Designing a minibinder for a DUF2169 domain-containing protein

The target is a DUF2169 domain-containing protein from Burkholderiales, or possibly one domain of it. The site of interest spans a helix, neighbouring loops and nearby strands.

Target sequence: MFIGWKPWEVTDPDFGRLTYARGVWRGRIAALGPGAVPLEVCGSRRAPDAAALLMVRSLCARYAVWRTLLGRQLLEHLLPLREAVDSGALPPPAEPLPDIRHPGEVWPYVATEFVAVAPVGGRLTLDVGYCVMWDEEHILRARFQEGRFVELRGSTLCPQWGRMRLG

Starting binder, a helical minibinder of 85 residues: SEELEEIARKTAALLRYIFSRYKDPEDPEFRRFYEEAMERIRELRRRGVDREELRELLRERAEYQERRGNKKMARYARELYEEAS

In silico complex, binder last:
């Protein structure tokens, strides 16, 4: 018996199959490595937003450059925690904090979790979500707007992106 | 006074940590550390310890959070600033 909905589907030359449900086009992206992660882009019921897809293509094309900046941002996120532990302001964690001295050294301790593009405050915004070894309670979102890095922000884990593998 | 300088240094490190890591002041972990920092600032105040570094840090944090629209976090930074005054 045919009673149901048909998921709307498109095939993108770079990202493969994208399926629409509940206001979002979903697929996977492997270009940021290692491994493929969820890709979510805004759009209409008929198609993913073309500008949102362009943002993802631009991110992929420039990601080696962005990794350098993001490595610095991620190290800057670790440093206040390390200082607090080293000074005795916080107790030592059960797992020793990674001994990272340079931005490029963060990446073994960082897992990419997703890429998402949606409007925020009327501006099309791309987030790359990271989990880091030194913060099990928050996903760190690297936020981009208009071809620029805006900020690295933390957010509480959502059920969909809960506990993640590190390392 | 060497002990008190250490308390001030640890308090500053704790404040840098909590205002860099948390975005939601209702996070129970943030609230616990906030209360700890407040208690340490009160102790420094009771002992007459110079708190200029703490005030500068907290003023900068409050202004940053206000500029980002994080009004609740800005309010908590300002409350700590007032206690350190």
């Amino acid at each position: 018996m045919f009673i149901g909905w048909k998921p709307w589907e498109v095939t993108d030359p770079d990202f493969g199959r994208l399926t629409y449900a509940r206001g979002v086009w979903r697929g996977r992206i492997a270009a940021l490595g290692p491994g493929a992660v969820p890709l979510e882009v805004c759009g209409s019921r008929r198609a993913p937003d073309a500008a949102a897809l362009l943002m993802v293509r631009s991110l992929c094309a420039r990601y080696a450059v962005w990794r350098t900046l993001l490595g610095r941002q991620l190290l800057e996120h670790l440093l206040p925690l390390r200082e607090a532990v080293d000074s005795g302001a916080l107790p030592p964690p059960a797992e020793p904090l990674p001994d990272i001295r340079h931005p490029g050294e963060v990446w073994p301790y960082v897992a990419t979790e997703f890429v998402a593009v949606a409007p925020v405050g009327g501006r099309l915004t791309l987030d790359v979500g990271y989990c880091v070894m030194w913060d099990e309670e928050h996903i760190l979102r690297a936020r981009f707007q208009e071809g620029r890095f805006v900020e690295l922000r933390g957010s509480t884990l959502c059920p969909q992106w809960g506990r993640m593998r590190l390392g | 006074s060497e002990e008190l300088e250490e308390i001030a240094r640890k308090t500053a490190a704790l404040l840098r940590y909590i205002f860099s890591r948390y975005k939601d002041p209702e996070d129970p972990e943030f609230r616990r550390f906030y209360e700890e920092a407040m208690e340490r600032i009160r102790e420094l105040r009771r002992r007459g310890v110079d708190r200029e570094e703490l005030r500068e840090l907290l003023r900068e944090r409050a202004e940053y959070q206000e500029r980002r629209g994080n009004k609740k976090m800005a309010r908590y930074a300002r409350e700590l600033y007032e206690e350190a005054s």

All structures and binding outcomes here are computed, not measured. The starting design has no reliable placement on the target. Each step makes replacements in the baseline, the best binder so far, and only a predicted gain carries them forward.

1. What happens with Lys23 to Leu and Gln65 to Phe? The pair gives a predicted gain and is kept. The binder now takes a definite position, with its loop residue Leu23 against target Arg153. Trading a positive side chain for a nonpolar one may ease the approach to that arginine. Phe65, in helix 3, makes no lasting target contact, though its contribution cannot be separated.

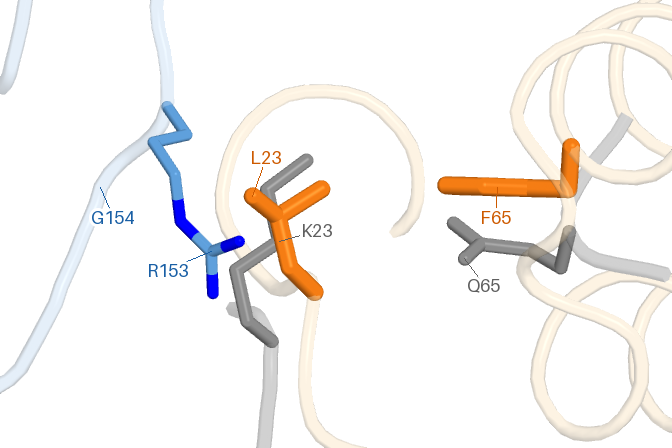
Lys23 to Leu and Gln65 to Phe, with old side chains gray, new ones orange, and target Arg153 and Gly154 blue. These views use one predicted model apiece and draw its polar contacts as dashes; the description keeps to bonds found in a majority of the models.

2. How do Ala13 to Tyr and Tyr17 to Glu fare in helix 1? They bring a large predicted loss. Ala13 lay against target Glu83 and Ala84, and Tyr17 against target Leu81, Ala84 and Leu90, but the variant cannot be placed reliably. A charged glutamate probably suits that nonpolar patch poorly, although either replacement could contribute.

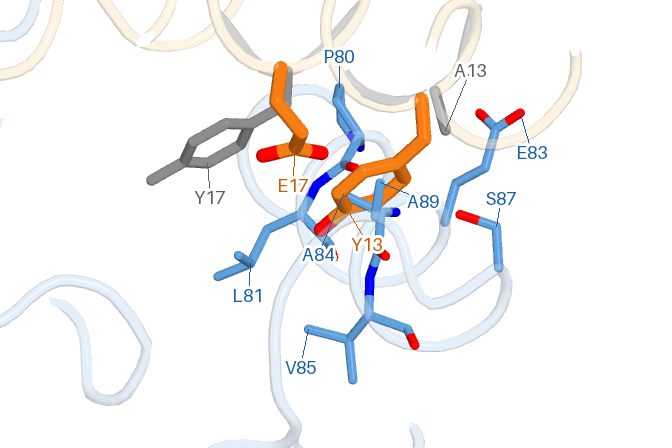
Ala13 to Tyr and Tyr17 to Glu, overlaid on the earlier pose, with target Leu81, Glu83 and Ala84.

3. What about Ala13 to Gln alone? The result is a predicted loss. Alanine's fit against target Glu83 and Ala84 gives way to an uncertain binding position. A flexible polar side chain may sit less well on this helix surface, but no dependable contacts show why.

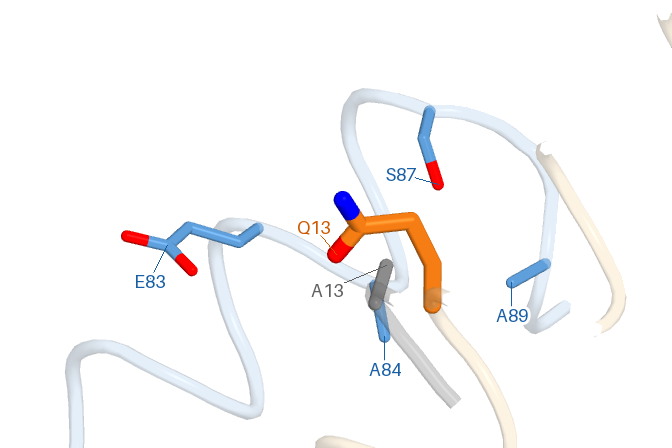
Ala13 to Gln beside target Glu83, Ala84 and Ser87.

4. What follows from Lys10 to Glu, Ser20 to Ile and Glu29 to Arg? A large loss is predicted. Lys10 in helix 1 touched target Ser87 and Gly88, loop residue Ser20 met target Pro80, and Glu29 in helix 2 lay near the like-charged target Glu137. Although arginine might relieve that repulsion, the combination has no settled placement, and no single cause stands out.

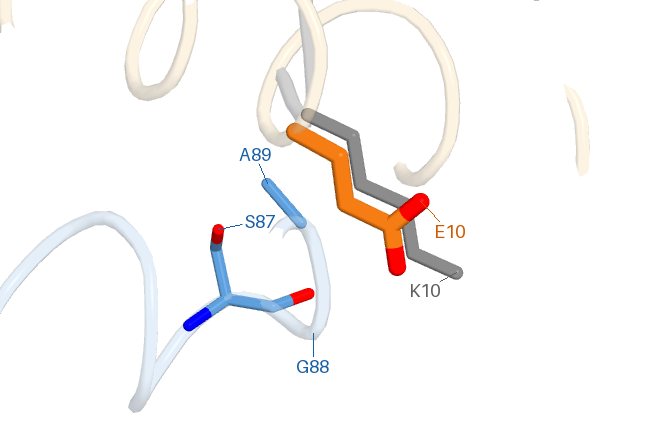
Lys10 to Glu beside target Ser87, Gly88 and Ala89.

5. How does the binder respond to Ile18 to Thr and Asp24 to Glu? It shows a predicted gain, and both join the baseline. Position 18, in helix 1, has no consistent target contact either way. In the loop, Glu24 forms a salt bridge with target Arg153 that aspartate lacked, plausibly through its longer reach. The binder also shifts, bringing its Arg21 against target His77 and parting its Arg68 from target Glu151.

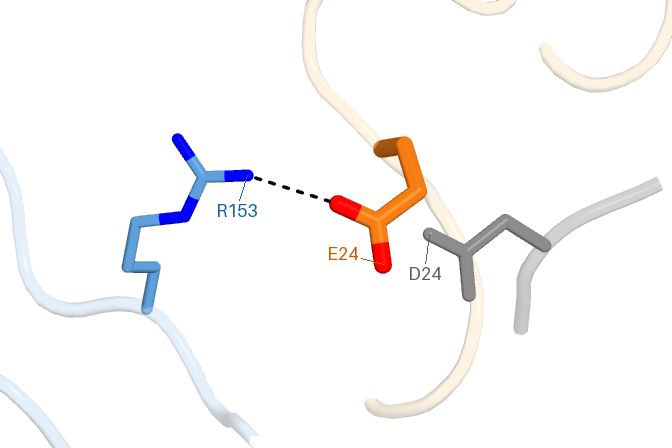
Asp24 to Glu with target Arg153, the old binder overlaid on the new pose.

6. What do Ala13 to Tyr and Tyr76 to Phe do? The prediction is essentially unchanged, so neither is kept. Tyr13 still meets target Glu83 and exchanges target Ala84 for Ser87, while position 76, in helix 4, leaves target Leu90 and Pro91. The binder shifts, gaining some contacts and losing others. Tyrosine can evidently fit at 13, which points suspicion at Glu17 in step 2.

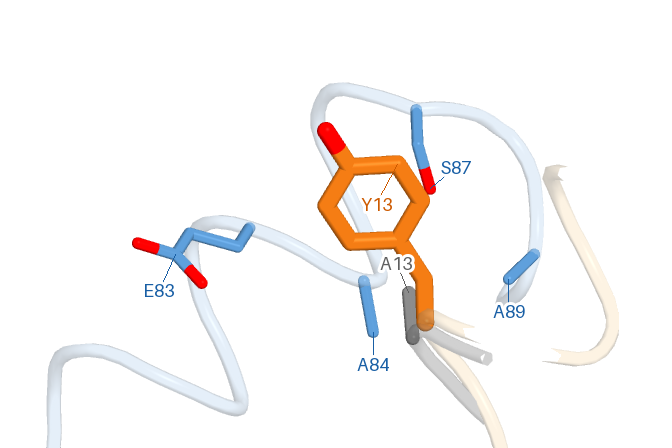
Ala13 to Tyr beside target Glu83, Ala84 and Ser87.

7. Where do Arg16 to Trp and Pro25 to Asp lead? They lead to a predicted loss. Position 16, in helix 1, trades a salt bridge with target Glu83 for packing against target Leu79, Pro80 and Glu83. Loop position 25 loses its faint contact with target Glu151 and Arg153, and a shift takes binder Arg21 off target His77. The added packing may not repay the lost polar bonds.

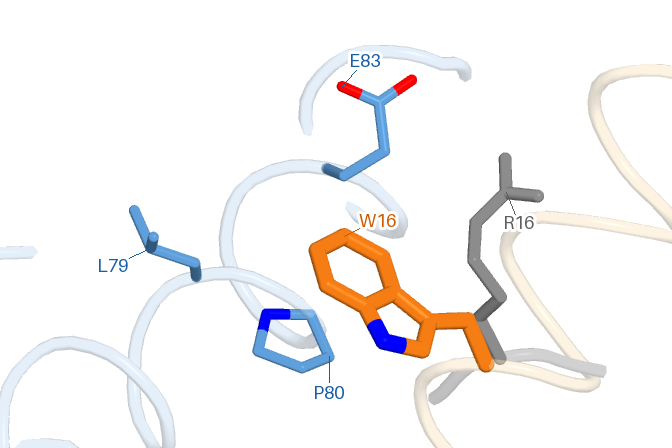
Arg16 to Trp with target Leu79, Pro80 and Glu83.

8. What comes of Tyr22 to Gly in the loop? This replacement yields a large predicted gain and is carried forward. Tyrosine only grazed target Glu137, whereas glycine hydrogen-bonds to target Gly154, backbone to backbone. As the binder shifts, its Leu23 and Asp27 both engage target His138. Glycine's small size and backbone freedom probably let the loop settle against the target strand.

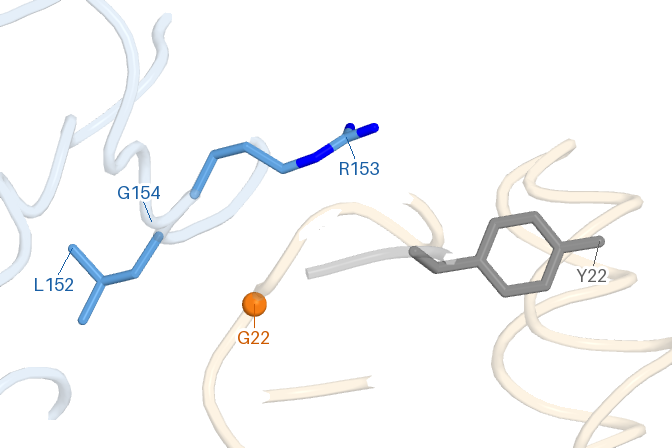
Tyr22 to Gly with target Leu152, Arg153 and Gly154, the old binder overlaid on the new pose.

9. How do Arg21 to Tyr, Asp27 to Lys and Arg68 to Val fare? The predicted loss is large. In the loop, Arg21 bonded with target His77 and Asp135, and Asp27 with target His138, while Arg68 in helix 3 skimmed target Val150 and Glu151. No trustworthy placement remains, perhaps because the loop loses a salt bridge and reverses a charge at once.

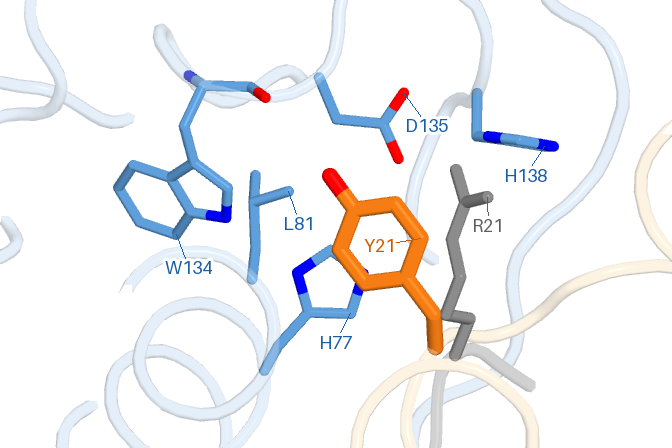
Arg21 to Tyr among target His77, Trp134, Asp135 and His138.

10. What is the effect of Ala8 to Leu and Glu29 to His? Together they produce a large predicted loss. Position 8, in helix 1, stays off the target. His29 rests against target Glu137 and His138, which glutamate only brushed, while the backbone of binder Arg21 loses its hydrogen bond to target His77. These modest changes do not explain the size of the loss.

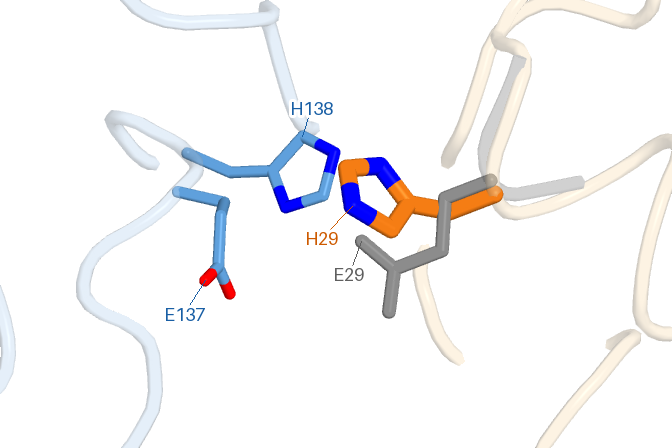
Glu29 to His beside target Glu137 and His138.

11. What about Ala12 to Lys, Phe33 to Thr and Tyr76 to Ala? A gain is predicted, and all three enter the baseline. Positions 12 and 76 have no stable target contact before or after, and position 33, in helix 2, loosens its contact with target Leu90. The benefit may be indirect: binder Arg21 now bonds to target His77 through its side chain instead of its backbone, and binder Leu23 and Asp27 settle against target Gly154 and His138, respectively.

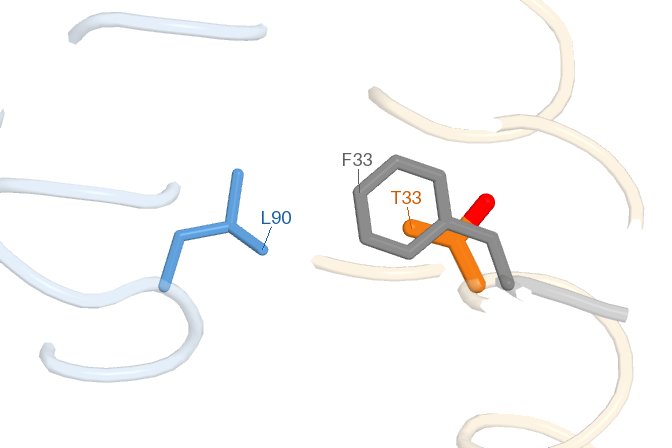
Phe33 to Thr beside target Leu90.

12. What happens with Leu14 to Val, Arg21 to His and Leu23 to Gln? The outcome is a large predicted loss, with no clear binding position. Leu14, in helix 1, only brushed target Ala89 and Leu90, but Arg21 held target His77 and Asp135, and Leu23 covered target His138 and Gly154. Histidine, shorter and mostly neutral, probably cannot sustain the salt bridge, and polar glutamine may pack less well than leucine.

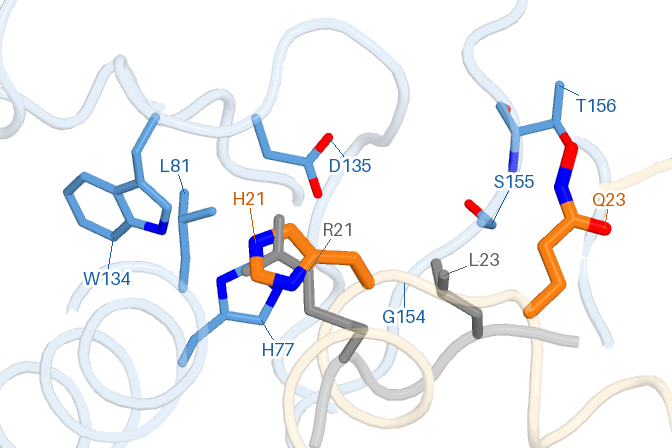
Arg21 to His and Leu23 to Gln with target His77, Asp135 and Gly154.

13. How does Arg40 to Trp in helix 2 compare? It comes out about level in the prediction, and the baseline stands. Tryptophan lies against target Ala89, which arginine scarcely reached, and binder Leu14 meets target Leu90. Extra packing on this target loop seems to add little.

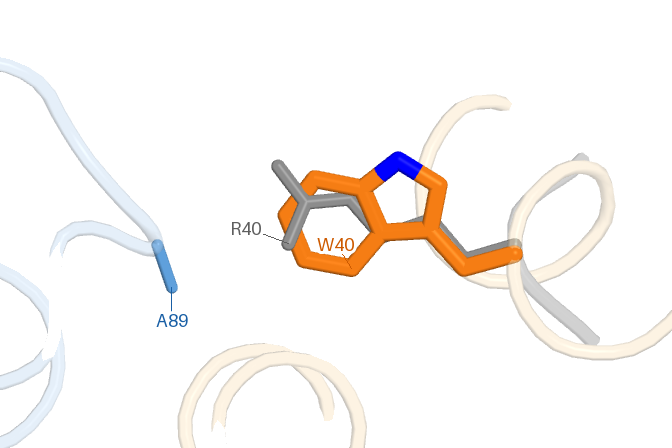
Arg40 to Trp beside target Ala89.

14. What do Arg21 to Tyr and Leu23 to Trp bring? They bring a predicted loss. Tyr21 spreads over target His77, Leu140 and Leu152 through Gly154, but gives up arginine's hydrogen bonds to His77 and salt bridge to target Asp135. Trp23 keeps target His138 but leaves Gly154, and binder Arg68 loses its salt bridge to target Glu151. Broader packing and a new backbone bond from binder Gly22 to target Leu152 apparently fail to compensate.

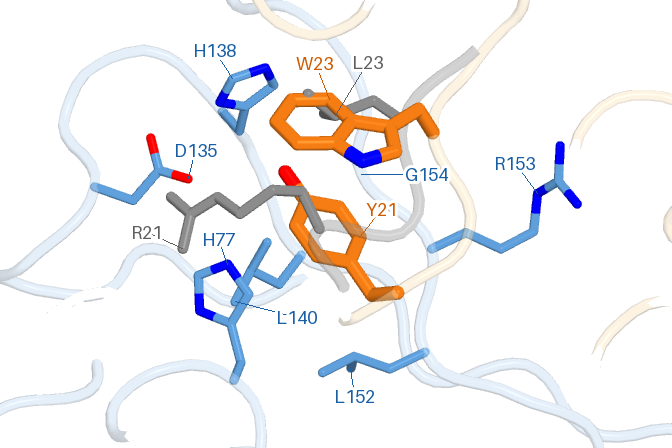
Arg21 to Tyr and Leu23 to Trp with target His77, Asp135, His138 and Gly154.

15. What follows from Leu14 to Trp? A large predicted loss follows. Tryptophan makes fuller contact with target Ala89 and Leu90, yet binder Tyr17 leaves target Pro80, binder Arg21 loses a hydrogen bond to target His77, and binder Asp27 no longer rests against target His138. Bulk here may disturb the fit elsewhere.

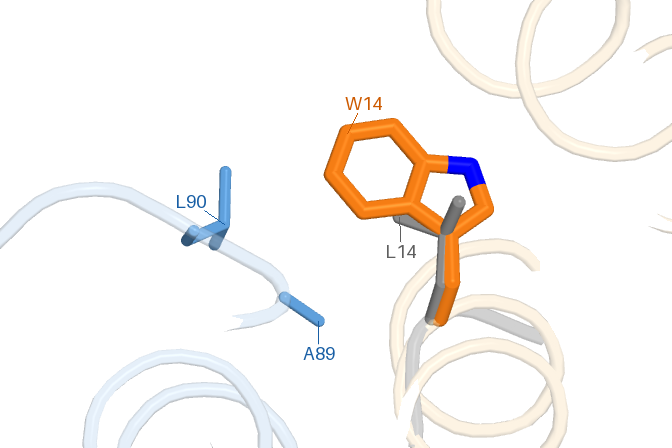
Leu14 to Trp beside target Ala89 and Leu90.

16. How do Glu6 to Leu, Glu24 to Arg and Glu36 to Asp turn out? The prediction is a large loss. Position 6, in helix 1, remains out of contact, and position 36, in helix 2, loses a glancing touch on target Ala89. The charge reversal at 24 is the likeliest cause, since it removes the salt bridge with target Arg153. Binder Arg21 and Arg68 also lose bonds to target His77 and Glu151.

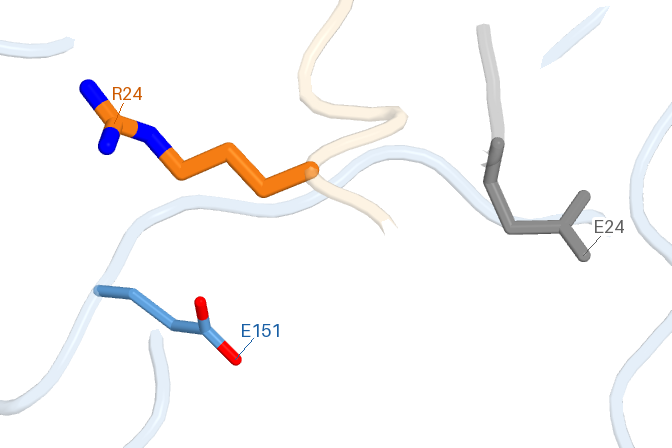
Glu24 to Arg with target Glu151, the old binder overlaid on the new pose.

17. What does Gly22 to Glu do? It causes a predicted loss. Glutamate keeps the backbone bond to target Gly154 and adds contact with target Leu152 and Arg153, but binder Arg21 loses a hydrogen bond to target His77. Glycine outperforms both tyrosine and glutamate here, suggesting that a side chain hinders the loop's fit.

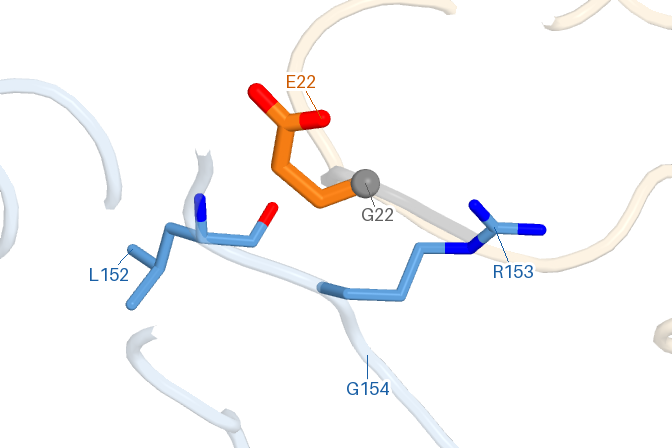
Gly22 to Glu beside target Leu152, Arg153 and Gly154.

18. What comes of Tyr17 to Val and Asp27 to Trp? The pair gives a large predicted loss. The smaller Val17 keeps target Pro80 and Leu81 but meets Ala84 instead of Leu90. Trp27 covers target His138 and Gly154 through Thr156, without aspartate's hydrogen bonds to His138 and Thr156. Binder Arg21, Leu23 and Arg68 also lose contacts. Shorter reach at 17 and lost bonds at 27 may both matter.

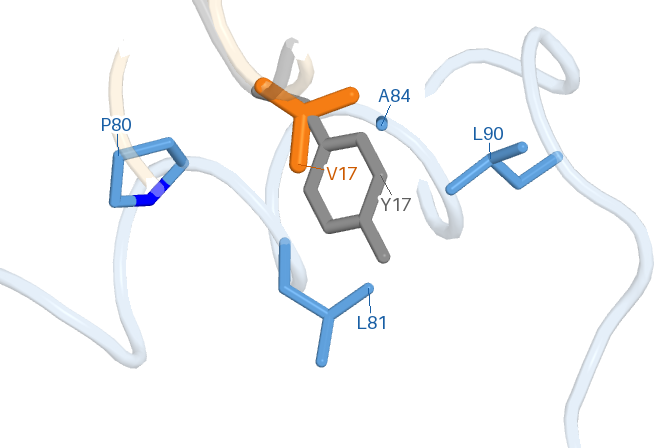
Tyr17 to Val with target Pro80, Leu81, Ala84 and Leu90.

The best design is the baseline from step 11, a large predicted gain over the start, with a confidently modelled interface. It carries Ala12 to Lys, Ile18 to Thr, Tyr22 to Gly, Lys23 to Leu, Asp24 to Glu, Phe33 to Thr, Gln65 to Phe and Tyr76 to Ala.

Final sequence: SEELEEIARKTKALLRYTFSRGLEPEDPEFRRTYEEAMERIRELRRRGVDREELRELLRERAEYFERRGNKKMARAARELYEEAS

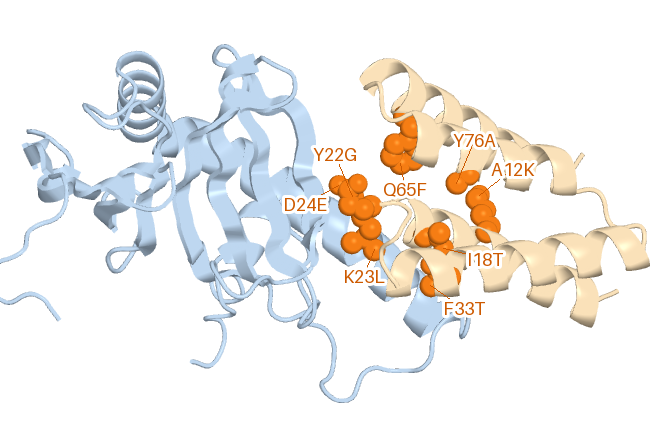
The final complex, with the target pale blue, the binder pale orange and side chains that differ from the start as orange spheres.

Against this target, the predictions favor a closely fitted binder loop. That means arginine at 21 for target His77 and Asp135, glycine at 22 against the backbone of target Gly154, and nonpolar leucine at 23 on target His138. It also means acidic side chains: glutamate at 24 for target Arg153, and aspartate at 27 for target His138 and Thr156.

Along the target helix, they favor aromatic Tyr17 over target Pro80, Leu81 and Leu90, and positive Arg16 paired with target Glu83. Binder Lys10, Ala13 and Ser20 add packing, while Arg68 pairs with target Glu151 on a strand. Many of these preferences rest on combined replacements, and glycine at 22 is the most directly supported. The predictions argue against reversing the loop's charges, trading polar bonds for aromatic bulk, and placing glutamine at 13 or tryptophan at 14.